# Nanobody design review: a response regulator target

The target is a response regulator, possibly a single domain of it: MERKLTTFLAQDAQKQMNTLRHLVFHNILTLDSAQNTLTWWPEQKTIPLNEAQKRFFSCLLLRITSKRQIIATVWNESYPGISDNNYHQLLFQSRALLKRYGLPDGLLVTLPYHGVRLNEEKLMAITR

The starting nanobody, numbered sequentially rather than by an antibody scheme: EVQLVESGGGLVQAGGSLRLSCVASGIIDKFALMAWYRQPPGNERDWVATILGRRPSYADSVKGRFTVSRDNAKNTLYLQMNSLEPEDTATYYCWDQENQIWGQGTLVTVSS

Modelled complex:
């Protein structure tokens, strides 16, 4: 039952992502889902994303924060066959990607026993 | 609790113009993304234009013909559509990312 709801919500989230061209956090971050890019506006840096990273950042910009829901959305085609290790690897790689492009540390906040979210307060503070 | 209501659709001849409005019933964050989409009859909803603050972006098919703008004092998003073509026939929807809501749509029909 819980697995069926997760799959339904993940398919709905993916459909929404495919319809929406842009997702943003204010004037600070822009994800372009057709070009697979994340733009960091304070320094006008455009970060190319692979498909998993694009889906991951889309989740965060849509405030999907549950690890299970993120896994099901990012790897919908293979869910429920995706391990927690795949999720942790994606999170690590996403943090490394942001650091490589010079974005501030701490933008991806681990929520113990739940998942991950954008650090919206830090993002707002940086632009002030 | 925020609702979006589109208006301004109608029947227009090819080459004509229309201005669509999307009025929000509550306060919209001026830094949040708002956008226009359209759904041609029997097809999926397609992206038309995005505005972030005052920065617009356009689909290639409407670039140079359509202009998106917002009036924050009136909580209204606009789409000025010029040089309309039959393939612009669709139901037009506005979308607000912050509240993740769609309007009900307004129908635009462009006759040849």
């Amino acid at each position: 039952m819980e697995r069926k709801l997760t799959t339904f919500l993940a398919q709905d989230a993916q459909k929404q992502m495919n319809t929406l061209r842009h997702l943003v956090f204010h004037n600070i971050l822009t994800l372009d889902s057709a070009q697979n890019t994340l733009t960091w506006w304070p320094e006008q840096k455009t970060i190319p994303l692979n498909e998993a990273q694009k889906r991951f950042f889309s989740c965060l910009l849509l405030r999907i924060t549950s690890k299970r829901q993120i896994i099901a959305t990012v790897w919908n085609e293979s869910y429920p066959g995706i391990s927690d290790n795949n999720y942790h690897q994606l999170l690590f790689q996403s943090r490394a990607l942001l650091k490589r492009y010079g974005l501030p540390d701490g933008l991806l906040v681990t929520l113990p026993y739940h998942g991950v979210r954008l650090n919206e307060e830090k993002l707002m503070a940086i632009t002030r | 609790e925020v609702q979006l209501v589109e208006s301004g659709g109608g029947l227009v001849q090819a080459g004509g113009s229309l201005r669509l409005s999307c009025v929000a019933s509550g306060i919209i964050d001026k830094f949040a993304l708002m956008a226009w989409y359209r759904q041609p009859p029997g097809n999926e909803r397609d992206w038309v234009a995005t505005i972030l603050g005052r920065r617009p972006s356009y689909a290639d098919s409407v670039k140079g013909r359509f202009t998106v703008s917002r009036d924050n004092a009136k909580n209204t998003l606009y789409l000025q559509m010029n040089s309309l073509e039959p393939e612009d026939t669709a139901t037009y929807y506005c979308w607000d990312q912050e509240n993740q809501i769609w309007g009900q749509g307004t129908l635009v029909t462009v006759s040849s």

All structures and effects on binding here are computer predictions, not measurements.

1. The variant changes Q to H at position 97, in the binder's CDR3. Q97 rests against target L23 and V24 and hydrogen bonds to the backbone of V24 and L61. Judged against the incumbent, the starting design, the mutation confers greatly diminished predicted binding. No reliable pose emerges. A ring probably cannot place its polar atoms where the glutamine amide meets that backbone.

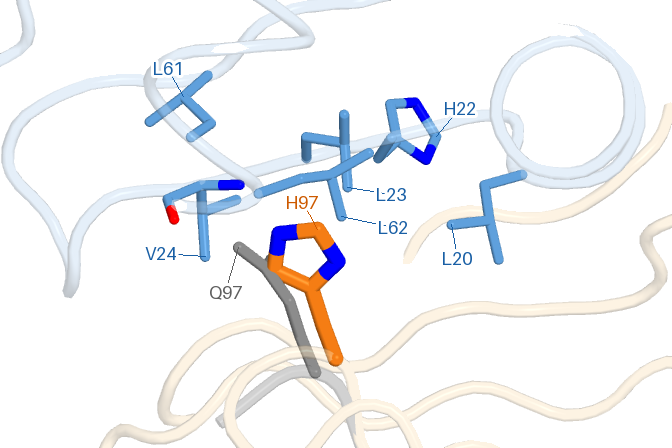
Q to H at 97, laid onto the earlier pose near target L23, V24 and L61, with the old side chain gray, the new one orange and target residues blue. Each close-up shows one of several predicted models, with close polar atoms joined by dashes; the text follows the consensus of the predictions, so the two can differ.

2. Two CDR3 mutations come together: W to Y at position 95 and Q to M at position 97. W95 lies against target L20, and Q97 bonds to the target backbone. The variant is a worse predicted binder than the incumbent and has no dependable pose. Tyrosine offers less nonpolar surface and methionine lacks the amide, so either could be responsible.

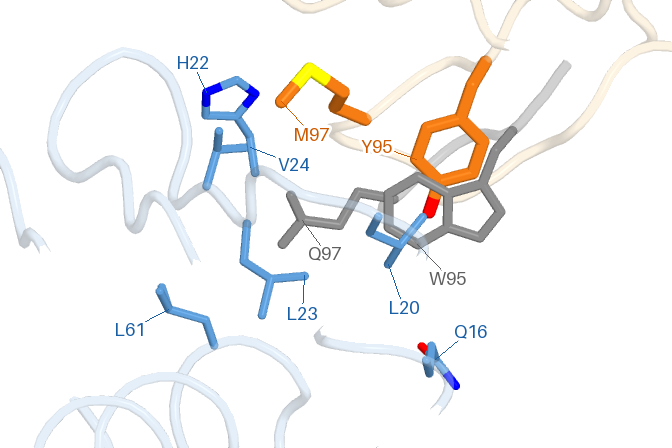
W to Y at 95 and Q to M at 97, with target L20, L23, V24 and L61.

3. The mutation is Q to Y at position 100, in CDR3. Q100 touches target L62 and hydrogen bonds to its backbone. Predicted affinity is about level, and the incumbent stays. Y100 keeps the packing without the bond. Elsewhere, binder D29 and Q97 lose bonds to target H26 and L61, while binder Y37 and W102 gain bonds to the target's R21 backbone and Q16. These changes may offset one another.

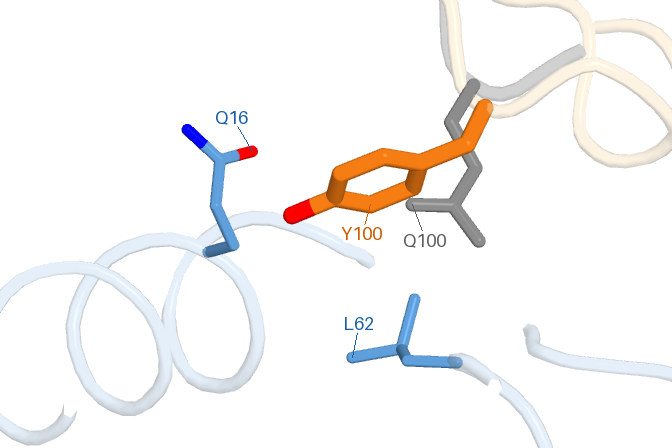
Q to Y at 100, with target Q16 and L62.

4. CDR2 takes T to S at position 50 and S to R at position 57. T50 hydrogen bonds to target H22, which S57 only grazes. On this prediction, the pair would make binding stronger, and the variant becomes the incumbent. The pose shifts: R57 bonds to the backbone of target T19 and L20, S50 just brushes L20, and binder D46 forms a salt bridge with target K15. Binder L33 moves from target H22 and V24 to L20. Arginine's reach plausibly helps, but neither mutation is tested alone.

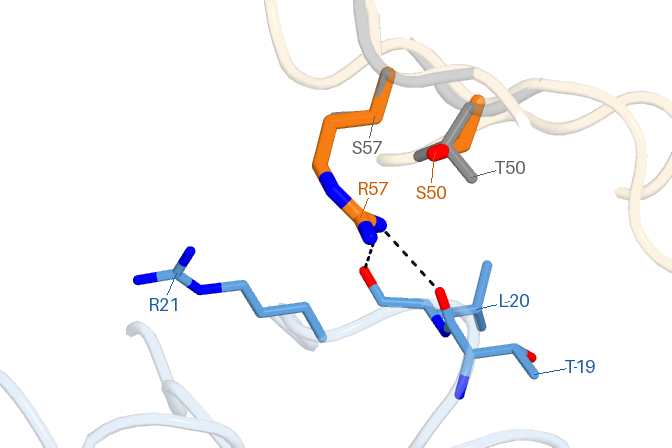
T to S at 50 and S to R at 57 near target T19, L20 and R21, with the old binder laid onto the new pose.

5. The variant changes Q to L at position 97, where the binder's glutamine still contacts target L23 and V24 and bonds to the backbone. The predicted result is a large loss relative to the incumbent, with no trustworthy pose. Leucine suits nonpolar neighbors but has no side-chain hydrogen bonds to offer, which suggests that packing alone is insufficient here.

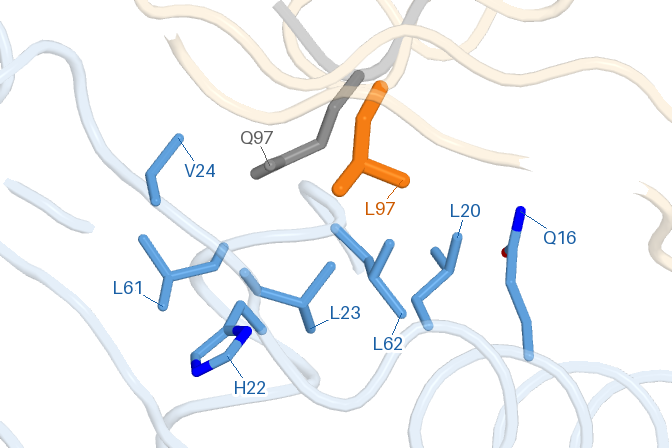
Q to L at 97, laid onto the earlier pose near target L23, V24 and L61.

6. The mutation is F to Y at position 31, in CDR1, where F31 leans on target N27. It probably makes no difference to predicted binding and is not retained. Y31 contacts both H26 and N27 of the target. The ring is preserved, and this polar patch seems to accept a hydroxyl without rewarding it.

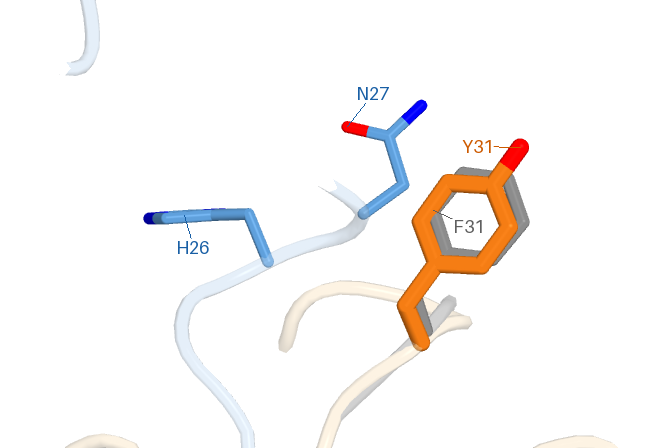
F to Y at 31, with target H26 and N27.

7. F to Y at position 31 is paired with S to K at position 50. F31 touches target N27, and S50 skims target L20. Judged against the incumbent, the pair confers sharply diminished predicted binding, and the pose is unresolved. Since Y31 alone is neutral, lysine is the likely cause, perhaps because its long, charged side chain fits poorly in the interface.

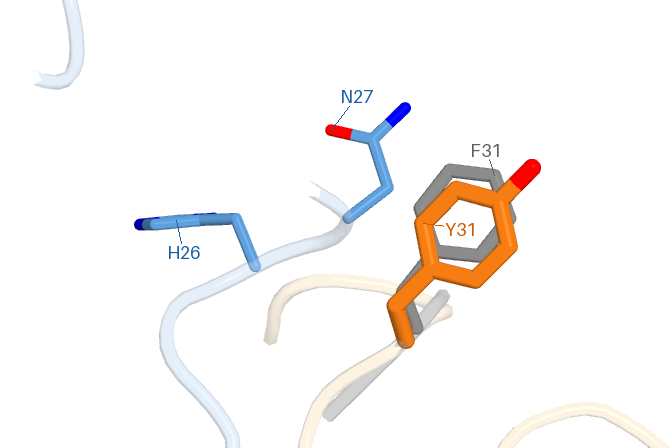
F to Y at 31, laid onto the earlier pose near target H26 and N27.

8. The mutations are D to E at position 29, in CDR1, and W to D at position 95. D29 touches and hydrogen bonds to target H26, while W95 covers target Q16, L20 and L62. The variant is a far worse predicted binder than the incumbent and finds no convincing pose. A small carboxylate is a poor substitute for an indole against leucines, although this variant cannot separate the two mutations.

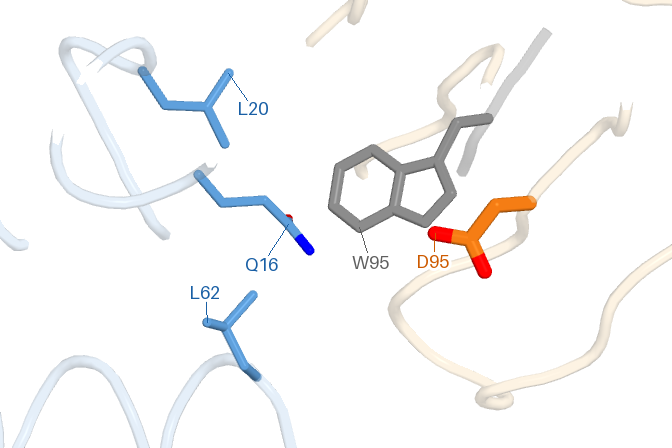
W to D at 95, with target Q16, L20 and L62.

9. D to E at position 29 now accompanies N to G at position 99, in CDR3. D29 bonds to target H26, and N99 has only glancing contact with target R63. Predicted affinity is essentially flat, so the incumbent stands. E29 keeps the bond, G99 remains peripheral, and binder E98 gains a bond to H26. The apparent tolerance of E29 points to D95 as the problem in variant 8.

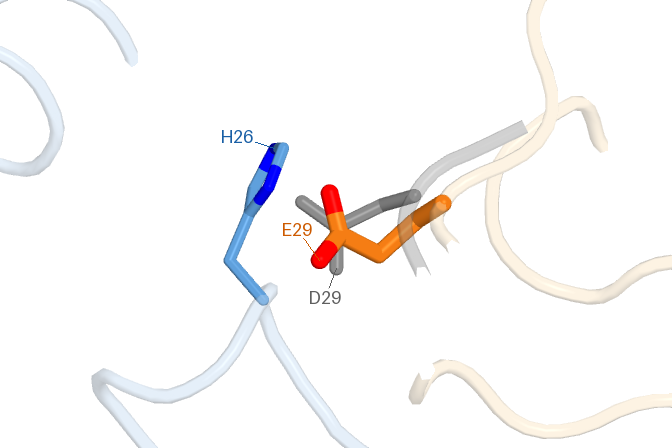
D to E at 29, with target H26.

10. The variant changes L to E at position 33, in CDR1, and E to D at position 98, in CDR3. L33 sits against target L20, and E98 has a backbone hydrogen bond with target R63. On this prediction, the pair would make binding much weaker, and no pose is dependable. Placing a charge against leucine is a plausible cost, but the shorter acid at 98 may also contribute.

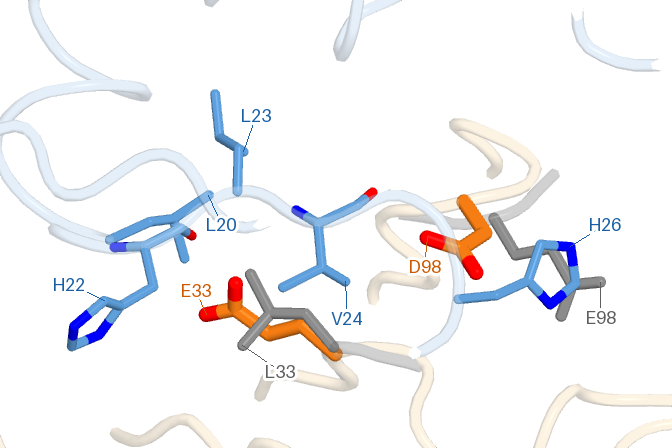
L to E at 33 and E to D at 98, laid onto the earlier pose near target L20, H22, V24 and H26.

11. CDR2 takes S to D at position 50 and L to I at position 52. S50 lightly touches target L20, and L52 lies against target H22 and V24. The predicted result is a large loss relative to the incumbent, without a settled pose. Aspartate could be costly to bury, or isoleucine's branching could disturb the packing, and this variant does not distinguish them.

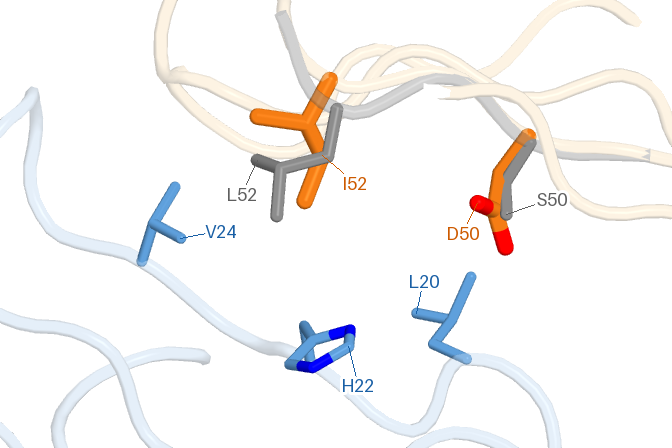
S to D at 50 and L to I at 52, laid onto the earlier pose near target L20, H22 and V24.

12. The mutation is S to P at position 50, the binder serine that brushes target L20. It probably impairs binding severely, and the prediction yields no credible pose. So light a contact hardly explains the loss. Proline removes a backbone NH along with the hydroxyl and may distort the strand leading into CDR2.

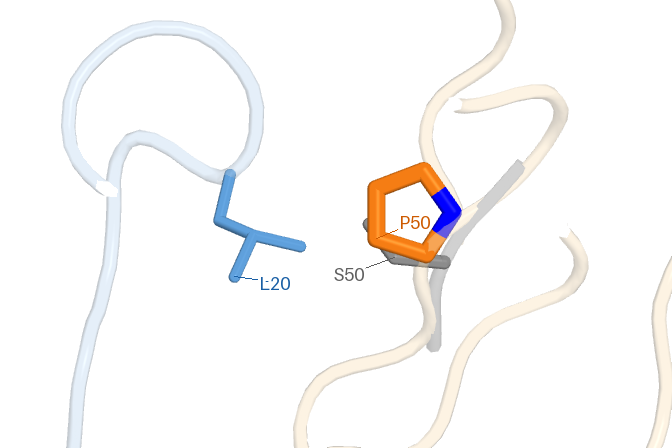
S to P at 50, laid onto the earlier pose near target L20.

13. The variant changes Q to F at position 97, replacing the amide that bonds to the backbone of target V24 and L61. Judged against the incumbent, the mutation confers greatly diminished predicted binding, with an uncertain pose. Histidine, leucine and phenylalanine each fare badly here, suggesting a need for glutamine's particular reach and bonding geometry.

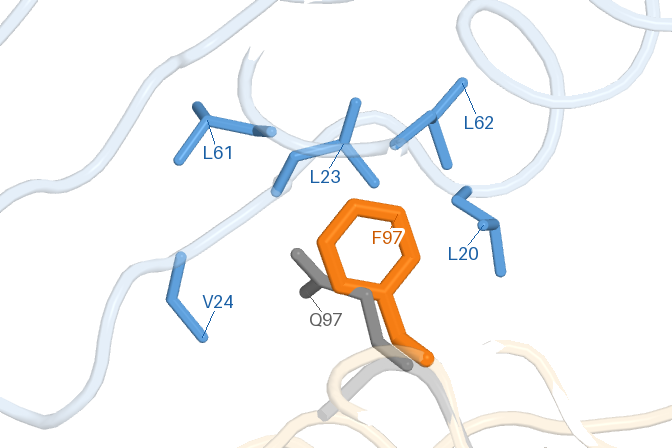
Q to F at 97, laid onto the earlier pose near target L23, V24 and L61.

14. The mutation is L to I at position 52 alone, where L52 contacts target H22 and V24. The variant is a better predicted binder and becomes the incumbent. The pose shifts, with I52 resting on V24. Binder L33 returns from target L20 to H22 and V24, binder Y37 regains target T19, and binder D29 releases target H26. The gain may come from this reseating rather than from isoleucine's own contact. It also implicates D50 in variant 11.

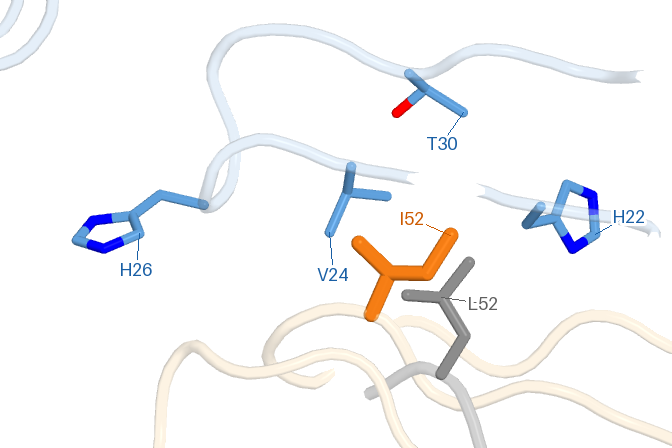
L to I at 52, with target H22, V24, H26 and T30.

15. The variant changes W to Q at position 95, where the binder's indole lies over target Q16 and L20. Predicted affinity is steeply down from the incumbent, and no reliable pose is found. Even an uncharged polar replacement does poorly, so tryptophan's broad nonpolar face is probably what matters.

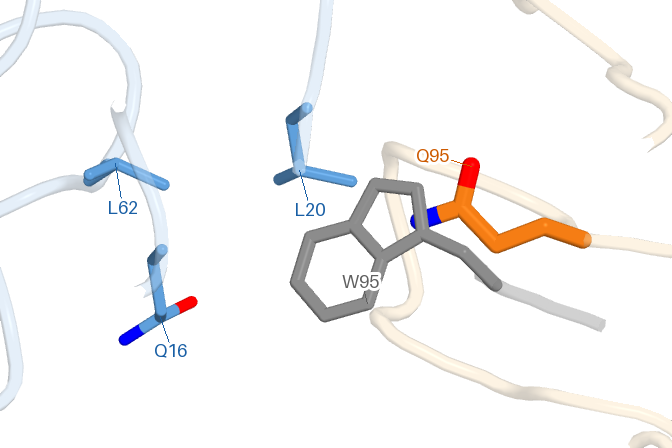
W to Q at 95, with target Q16, L20 and L62.

16. The mutation is L to I at position 33, where L33 meets target H22 and V24. On this prediction, it would make binding much weaker. I33 keeps those contacts and adds target L23, but the pose shifts. Binder D29 and D46 regain target H26 and K15, while binder Y37 loses target T19, L20 and the R21 backbone. Branching next to the backbone may tilt the nanobody and pull its framework away.

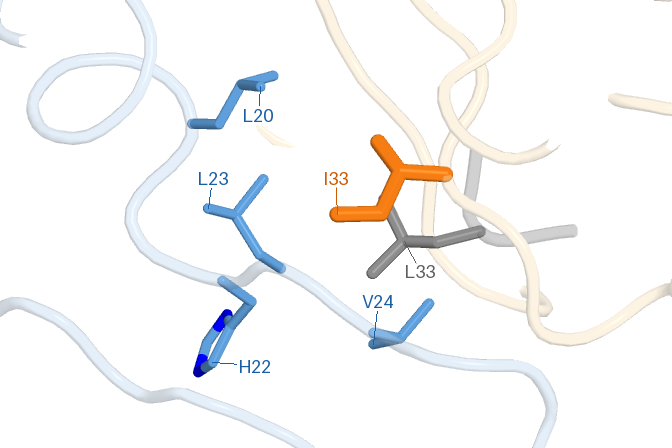
L to I at 33, with target L20, H22, L23 and V24.

17. CDR1 takes A to P at position 32 and L to F at position 33. A32 has no consistent target contact, and L33 touches target H22 and V24. The predicted result is a gain over the incumbent, and both mutations are kept. F33 holds the same partners, while P32 also makes no consistent contact. Binder I52 moves from target V24 to H22, T30 and W41, and binder F31 leaves target H26. The ring may fill the site better and proline may stiffen the loop, but their contributions are not separated.

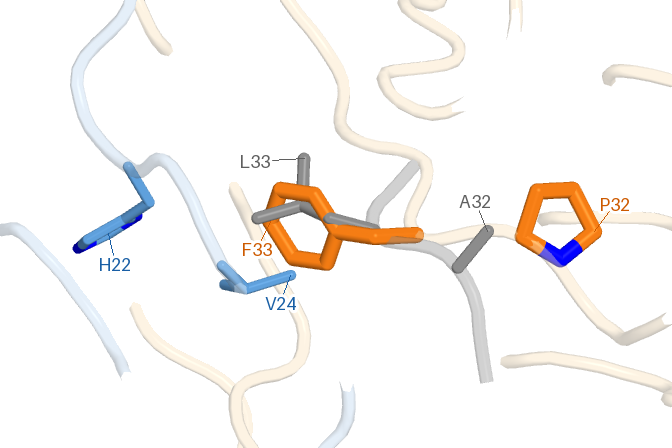
A to P at 32 and L to F at 33, with target H22 and V24.

Variant 17 is the best design overall, with a confidently modelled interface and far better predicted binding than the start. It carries P32, F33, S50, I52 and R57: EVQLVESGGGLVQAGGSLRLSCVASGIIDKFPFMAWYRQPPGNERDWVASIIGRRPRYADSVKGRFTVSRDNAKNTLYLQMNSLEPEDTATYYCWDQENQIWGQGTLVTVSS

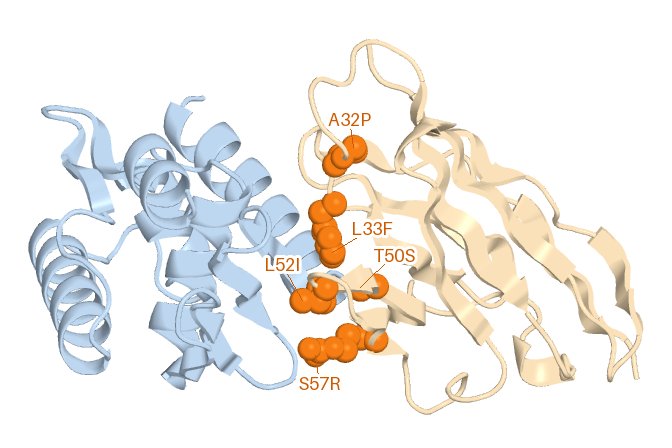
The final complex, with the target pale blue, the binder pale orange and side chains that differ from the start as orange spheres.

For this target, the predictions favor nonpolar and aromatic cover across T19 to V24, anchored by hydrogen bonds to the target backbone. In the binder, they favor glutamine at 97, bonded to target V24 and L61, and tryptophan at 95, over target Q16 and L20. Framework residues Y37, R45, W47 and W102, never mutated here, cover target T19 to H22.

Around target H22, the predictions favor a small hydroxyl side chain at binder position 50, isoleucine at 52, arginine at 57 (tested only with S50) and phenylalanine at 33 (tested only with P32). Binder positions 29, 31, 99 and 100 appear more forgiving. The predictions argue against replacing Q97 or W95, against charge or proline at 50, and against isoleucine and probably charge at 33.